Substitutions in an antibody Fv modeled against an HPt domain-containing protein

The target, an HPt domain-containing protein from Planctomycetota, had the sequence: MTATTVATGPIYSTFGDDPDMGELVDMFVGEIPDRIAALEAQFAEGDLTRLGQTAHQLKGAAGSYGFPCVTPVAARVEAAAKGNEPEDRVREALDELVAMCGRMRAGAGQ

The starting Fv had the sequences: VH: EVQLVESGGGLVQPGGSLRLSCAASGFTRSSSITHWVRQAPGKGLEWVASIITINGNTYYADSVKGRFTISADTSKNTAYLQMNSLRAEDTAVYYCARSDVKGKSFLAFAYWGQGTLVTVSS VL: DIQMTQSPSSLSASVGDRVTITCRASQSIFIYLAWYQQKPGKAPKLLIYSADNLQSGVPSRFSGSRSGTDFTLTISSLQPEDFATYYCQQSDLFDLDSWTFGQGTKVEIK

Structure prediction before any mutation:
Amino acid sequence: MTATTVATGPIYSTFGDDPDMGELVDMFVGEIPDRIAALEAQFAEGDLTRLGQTAHQLKGAAGSYGFPCVTPVAARVEAAAKGNEPEDRVREALDELVAMCGRMRAGAGQ
Amino acid sequence: EVQLVESGGGLVQPGGSLRLSCAASGFTRSSSITHWVRQAPGKGLEWVASIITINGNTYYADSVKGRFTISADTSKNTAYLQMNSLRAEDTAVYYCARSDVKGKSFLAFAYWGQGTLVTVSS
Amino acid sequence: DIQMTQSPSSLSASVGDRVTITCRASQSIFIYLAWYQQKPGKAPKLLIYSADNLQSGVPSRFSGSRSGTDFTLTISSLQPEDFATYYCQQSDLFDLDSWTFGQGTKVEIK
């Protein structure tokens, strides 16, 4: 995508049909709401250090559980937080990450 | 009963190589995360490497990257640690451990072997 | 990497004493801290996972707690078989490349 295109609809893991990886993916997806809540609280508190750390964890883990599309979006939040970018730039990056994480689903899709 | 048994430890000179094995039995599934943890004499526990057996993803501590390779053979329910370019500071008891993905312990190391001693000395 | 700072490095106690060991993570690991017991010449044994959940078969005198990135292992009434070294460990599924242990706490008979 070369422009501001917003994809919608559920995102499933690239490990979708593997019954053994499915358990790890289920655990990972199950944690996402708590990680998003932490990001939102850290932003609201102005704690850019913790915000960057939480975004870094999500960036590092997403590909391992089969969600490679999340990695670049989490990287933008991390970079904005660590670079002390203006609040509205950090908010914009975080909005993209929250929206993408809201689309993540356990299971194989179909 | 669930068991992990390490083997392959011994005395090796600096710059040498050694391959450790971790044979697992009593597990009803092959999916897990297998870990290697070492403990130098009189020292604490140091995580070395992990493998997610079903997808083959591997992870290494910085102290061993480029020298050690973790692998698994799911048909034999066995994990391996290939240790190359060994140094005196690699001298330790090497434990294998497993996280039980379906267990209540999440990814904590619920199962441990007895350890195998690796001594790197001239 | 996530650093786990454990204290004290050793302590002396008598049978029946209440013992408290602390562990601090250098950044958020949420609730995903494990505690292990190790006796000389033996492999470590999992005591507590996810900060405060007792592993099956572990006596109820062991308990764990969390406040932010500070974690505590408590032995409410020390028994002769509890003289050992205790380790905390980061076990967060979001940190697959950093399964870091604390330095250990040796609990010795007074």

The site comprised a loop bearing Phe15 and Asp18 to Asp20, and helical surfaces spanning Met21 to Arg35 and Gln57 to Tyr65. Numbering is sequential along each chain; binder residues are marked VH or VL, and unmarked residues are the target's. All structures and binding outcomes were computed, not measured. Each step modified the incumbent, the best design so far, and was compared with it.

Step 1 changed VH asparagine 57 to aspartate, valine 101 to leucine, glycine 103 to lysine and phenylalanine 106 to asparagine. VH Asn57 had grazed Ser64, VH Val101 had packed on Leu24 and VH Phe106 on Met27; VH Gly103 had no steady contact. The set was predicted to help binding and became the incumbent. VH Asp57 hydrogen-bonded to Ser64, VH Leu101 kept Leu24, VH Lys103 stayed free and VH Asn106 largely released Met27. A carboxylate accepts hydroxyl hydrogen bonds well, which may have contributed.

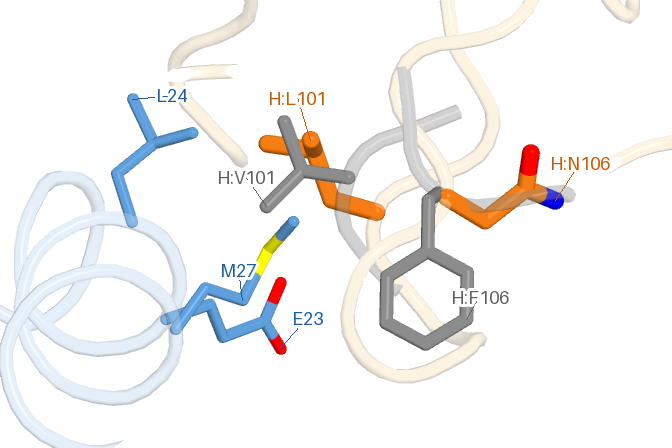
VH valine 101 to leucine and phenylalanine 106 to asparagine are shown with Glu23, Leu24 and Met27, with old side chains gray, new ones orange and target residues blue. Each close-up shows one of several predicted models, with close polar atoms joined by dashes; some don't hold up in repeat predictions, and the text doesn't count them.

Step 2 changed VH isoleucine 54, which lay against Met21, to threonine, and VL leucine 96, against Tyr65, to histidine. The pair was expected to weaken binding and was dropped. Both contacts persisted, while VH Thr54 added Asp20 and VL His96 a hydrogen bond to Tyr65. Polar groups may have been costly to bury against these largely nonpolar partners.

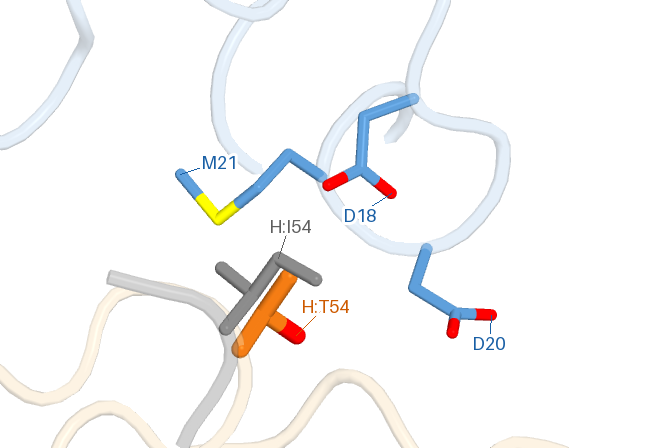
VH isoleucine 54 to threonine is shown with Asp18, Asp20 and Met21.

Step 3 changed VH serine 30 to tyrosine, isoleucine 54 to phenylalanine and serine 105 to threonine, and VL aspartate 92 to asparagine. The serines had brushed Asp20 and Met27, respectively, VH Ile54 had contacted Met21, and VL Asp92 had formed a salt bridge with Arg35. These substitutions greatly impaired modeled binding and were rejected. VH Tyr30 and VH Thr105 found no steady partner, VH Phe54 touched Asp20 and Met21, and VL Leu93 lost Phe28 and Tyr65 packing. VL Asn92 only hydrogen-bonded to Arg35, so the lost charge pair was one plausible cause.

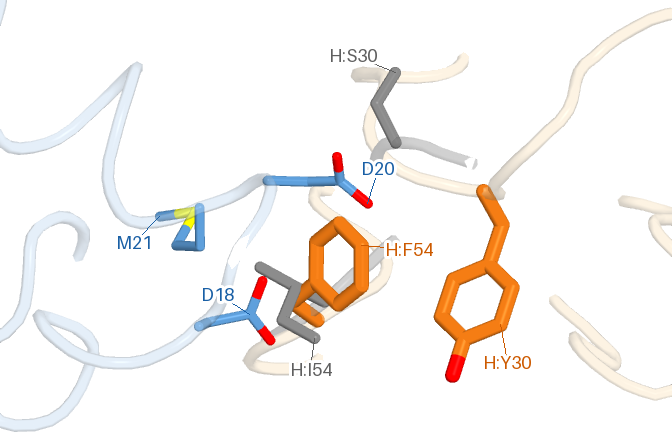
VH isoleucine 54 to phenylalanine and serine 30 to tyrosine are shown with Asp18, Asp20 and Met21.

Step 4 changed VH isoleucine 33 to tyrosine and leucine 107 to asparagine, and VL phenylalanine 30 to methionine and phenylalanine 94 to isoleucine. VH Ile33 had skimmed Leu24, VH Leu107 had covered Leu24 and Met27, and VL Phe30 had met Arg35 and Ala38. VL Phe94 had nestled among Phe28, Glu31, Ile32, Arg35, Gln57, Leu58 and Ala61. The variant was predicted to bind worse and was discarded. VH Tyr33 packed on Leu24 and hydrogen-bonded to Tyr65, and VL Met30 touched Asp34 and Arg35. However, VH Asn107 withdrew and VL Ile94 missed Glu31, Ile32 and Leu58, suggesting that lost nonpolar packing outweighed the gains.

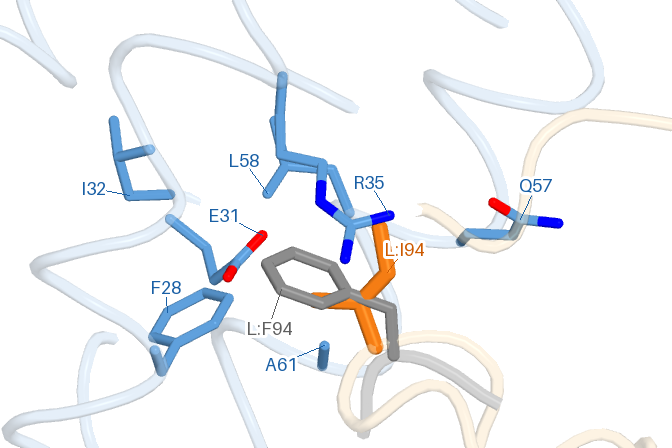
VL phenylalanine 94 to isoleucine is shown with Phe28, Glu31, Ile32, Arg35, Gln57, Leu58 and Ala61.

Step 5 changed VH isoleucine 52, which rested on Met21, to phenylalanine, and VH serine 105, at the edge of Met27, to lysine. The computed effect was favorable, and both were carried forward. VH Phe52 spanned Met21 and Ser64, while VH Lys105 remained peripheral. Hydrogen bonds appeared from VH Asn55 and VH Asp57 to the Gly63 and Ser64 backbone, and from VH Ser30 to Asp20, although VH Leu101 and VL Leu93 lost packing. The ring may have helped seat its loop against the helix.

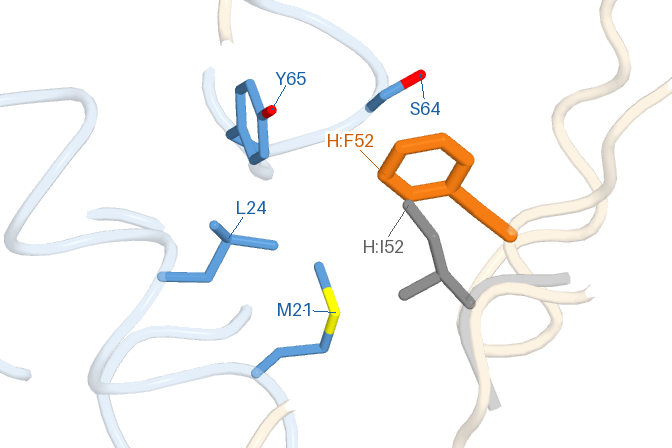
VH isoleucine 52 to phenylalanine is shown with Met21, Leu24, Ser64 and Tyr65.

Step 6 changed VH isoleucine 33 to valine, and VL isoleucine 29 to glutamate and serine 98 to alanine. Only VH Ile33 had a steady contact, with Met21. The set was predicted to help binding and became the incumbent. VH Val33 merely grazed Leu24, and neither new VL residue engaged the target. VL Leu93 gained Glu31 and Tyr65 packing, while VH Phe52 left Met21. The contacts did not clearly explain the gain.

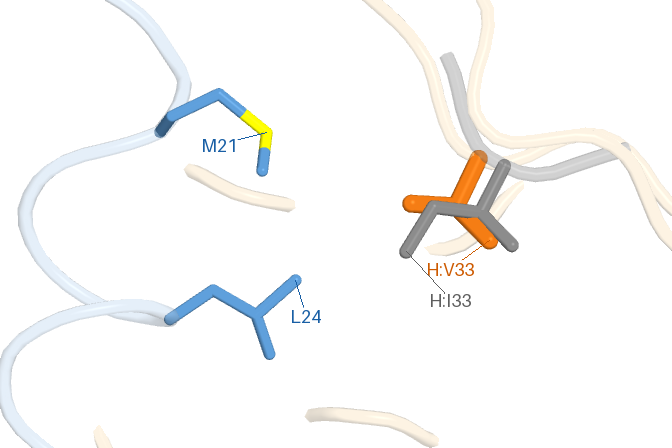
VH isoleucine 33 to valine is shown with Met21 and Leu24.

Step 7 changed VH valine 33 to threonine and tyrosine 59 to histidine, and VL phenylalanine 94 to asparagine. VH Val33 had brushed Leu24, VH Tyr59 had hydrogen-bonded to Ser64 and the Gly60 backbone, and VL Phe94 had contacted Phe28, Ile32, Arg35 and Leu58. Binding was expected to weaken sharply, and the incumbent stood. VH Thr33 lost contact, VH His59 made neither bond, and the backbone bonds from VH Asn55 and VH Asp57 disappeared. VL Asn94 missed Ile32 and Leu58. Both replacements for the aromatic residues were probably too short.

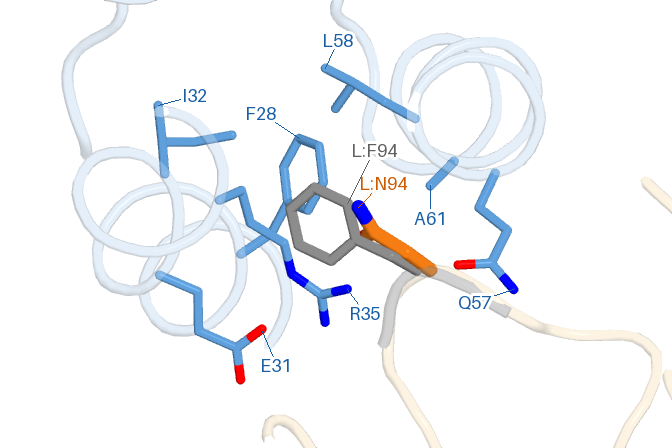
VL phenylalanine 94 to asparagine is shown with Phe28, Glu31, Ile32, Arg35, Gln57, Leu58 and Ala61.

Step 8 changed VH phenylalanine 52 to isoleucine and lysine 102 to glutamate. The ring had lain on Ser64, and the lysine had bonded to the Pro19 backbone and formed a salt bridge with Asp20. The pair impaired modeled binding and was rejected. VH Ile52 returned to Met21, and the backbone bonds to Gly63 and Ser64 were lost. VH Glu102 had no steady contact, plausibly repelled by the acidic loop, although VH Arg29 took up Asp20.

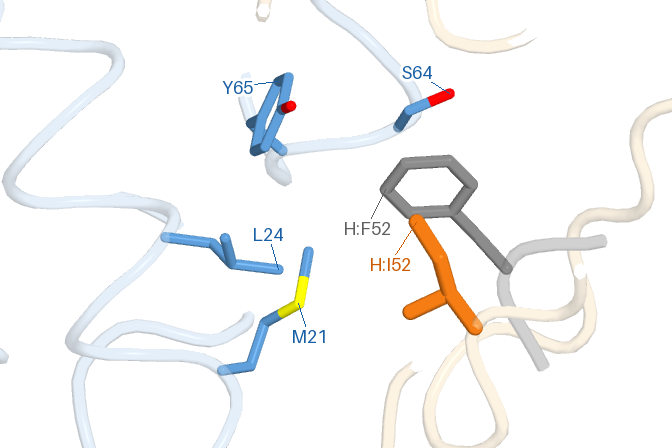
VH phenylalanine 52 to isoleucine is shown with Met21, Leu24, Ser64 and Tyr65.

Step 9 changed VH valine 33, near Leu24, to alanine, and VH isoleucine 54, against Phe15, Asp18 and Met21, to valine. The variant was expected to bind the target less well and was dropped. VH Ala33 touched nothing steadily, VH Val54 lost Asp18, and VH Phe52 left Ser64. Smaller side chains may have loosened the fit, consistent with the loss of backbone bonds from VH Asn55 to Gly63 and VH Asp57 to Ser64.

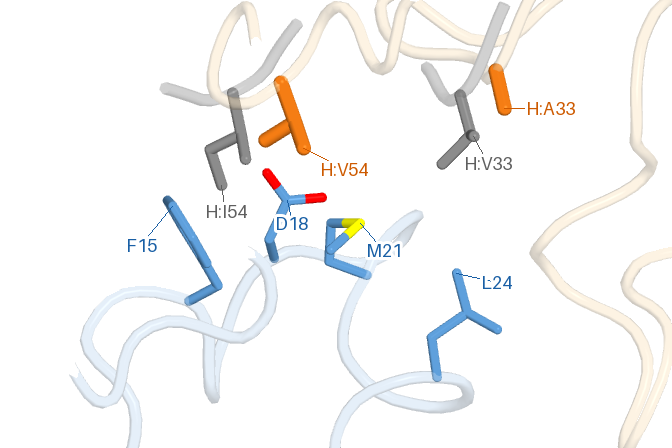
VH isoleucine 54 to valine and valine 33 to alanine are shown with Phe15, Asp18, Met21 and Leu24.

Step 10 changed VH aspartate 57 to serine, and VL leucine 93 to methionine and aspartate 95 to proline. VH Asp57 had bonded to the side chain and backbone of Ser64, VL Leu93 had contacted Met27, Glu31 and Tyr65, and VL Asp95 had touched Gln57. The prediction was strongly unfavorable, and the set was discarded. VH Ser57 lost the backbone bond, VL Met93 traded Glu31 for Leu24 and Phe28, and VL Pro95 moved to Ala61. VL Phe94 lost Ile32, and VH Lys102 its salt bridge. Proline may have distorted the VL loop.

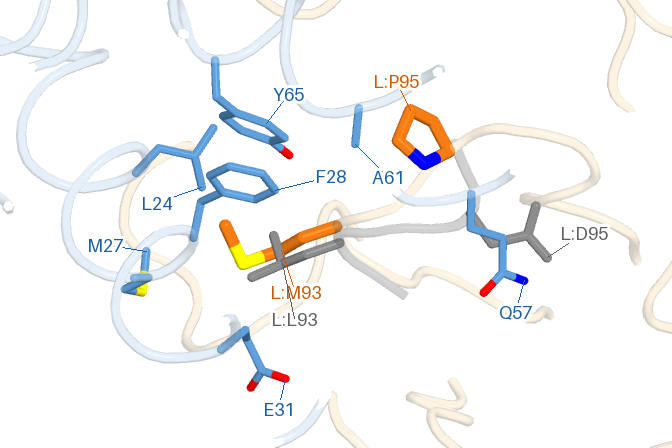
VL leucine 93 to methionine and aspartate 95 to proline are shown with Leu24, Met27, Phe28, Glu31, Gln57, Ala61 and Tyr65.

Step 11 changed VH serine 30 to lysine and lysine 102 to glutamate, and VL leucine 96 to isoleucine. VH Ser30 had hydrogen-bonded to Asp20, VH Lys102 had held Pro19 and Asp20, and VL Leu96 had packed on Ala61 and Tyr65. The set was predicted to hinder binding and was not kept. VH Lys30 bonded to Asp20 only through its backbone, VH Glu102 grazed Glu23, and VL Ile96 lost Tyr65. The added lysine apparently could not replace the lost salt bridge.

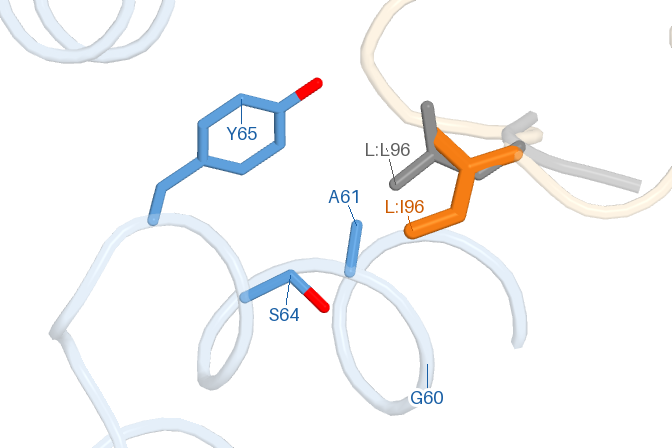
VL leucine 96 to isoleucine is shown with Gly60, Ala61, Ser64 and Tyr65.

Step 12 changed VH tyrosine 59 to valine and lysine 102 to tyrosine, and VL aspartate 95 to serine. These residues had engaged Gly60 and Ser64, Pro19 and Asp20, and Gln57, respectively. Binding was expected to weaken greatly, and the incumbent remained. VL Ser95 hydrogen-bonded to Gln57, but VH Tyr102 only brushed Glu23 and VH Val59 lost contact. As in step 7, the neighboring backbone bonds vanished, suggesting that VH Tyr59 supported them.

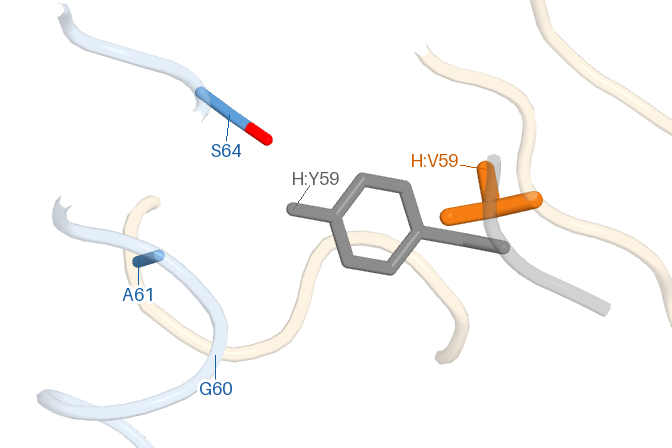
VH tyrosine 59 to valine is shown with Gly60, Ala61 and Ser64.

Step 13 changed VH phenylalanine 52 to isoleucine, isoleucine 54 to lysine, asparagine 55 to valine and lysine 105 to serine. In order, these had contacted Ser64; Phe15, Asp18 and Met21; Phe15 and the Gly63 backbone; and, marginally, Met27. The set impaired modeled binding and was rejected. VH Ile52 shifted to Met21, VH Lys54 kept only Asp18, and VH Ser105 stayed marginal. VH Val55 packed on Phe15 and Met21 but lacked a side-chain donor for Gly63, and VH Asp57 lost its Ser64 bonds. This polar loss probably contributed.

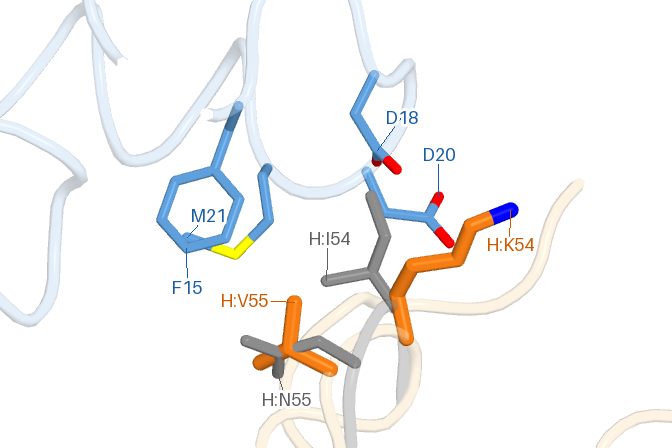
VH isoleucine 54 to lysine and asparagine 55 to valine are shown with Phe15, Asp18, Asp20 and Met21, with the old binder laid onto the new pose.

Step 14 changed VH aspartate 57 to asparagine, leucine 101 to phenylalanine and lysine 102 to threonine. VH Asp57 had held Ser64, VH Leu101 had rested on Asp20, and VH Lys102 had bonded to Pro19 and Asp20. The variant was predicted to bind worse and was dropped. VH Asn57 lost the backbone bond, VH Phe101 moved to Leu24, and VH Thr102 made no steady contact. VH Arg29 paired with Asp20 but apparently did not compensate.

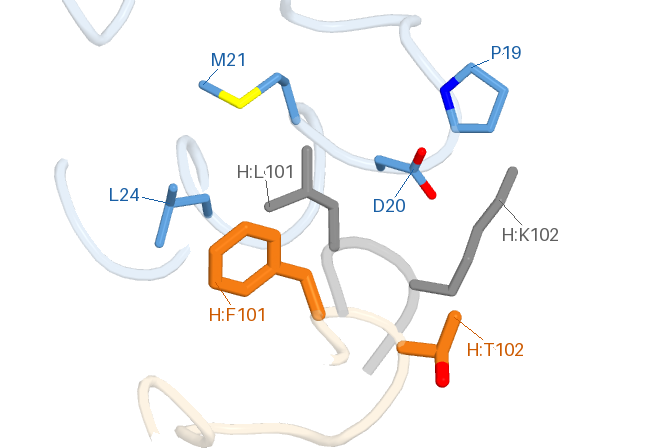
VH leucine 101 to phenylalanine and lysine 102 to threonine are shown with Pro19, Asp20, Met21 and Leu24.

The best design was the incumbent from step 6, which combined the substitutions of steps 1, 5 and 6. It was predicted to bind far better than the start, with a confidently modeled interface, and had the sequences: VH: EVQLVESGGGLVQPGGSLRLSCAASGFTRSSSVTHWVRQAPGKGLEWVASIFTINGDTYYADSVKGRFTISADTSKNTAYLQMNSLRAEDTAVYYCARSDLKKKKNLAFAYWGQGTLVTVSS VL: DIQMTQSPSSLSASVGDRVTITCRASQSEFIYLAWYQQKPGKAPKLLIYSADNLQSGVPSRFSGSRSGTDFTLTISSLQPEDFATYYCQQSDLFDLDAWTFGQGTKVEIK

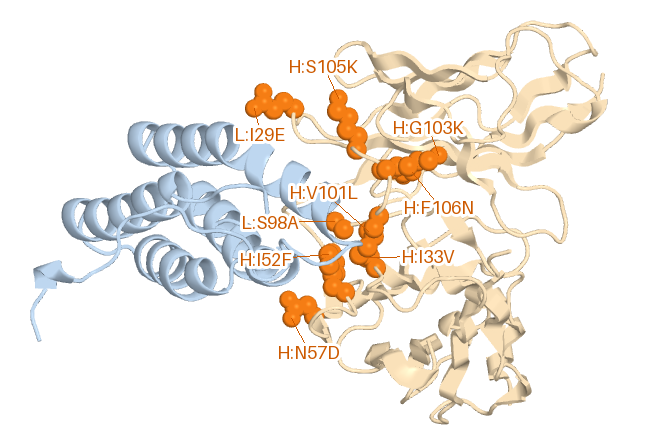
The whole final complex is shown with the target pale blue, the binder pale orange and side chains that differ from the start as orange spheres.

Because substitutions were always grouped, preferences at single positions remained inferences. At the acidic loop, the predictions favored lysine at VH 102, serines at VH 30 and 31 for hydrogen bonding, and isoleucine at VH 54 against Phe15 and Met21. Around Gly60 to Ser64, they favored phenylalanine at VH 52 beside the hydrogen-bonding VH Asn55, Asp57 and Tyr59. On the helices, they favored VL Phe94 reaching Ile32 and Leu58, leucines at VL 93 and 96 against Tyr65, and VL Asp92 opposite Arg35. They disfavored variants that removed either salt bridge, shortened VH Tyr59 or VL Phe94, put polar residues at VH 54, or placed proline at VL 95, even when new contacts formed elsewhere.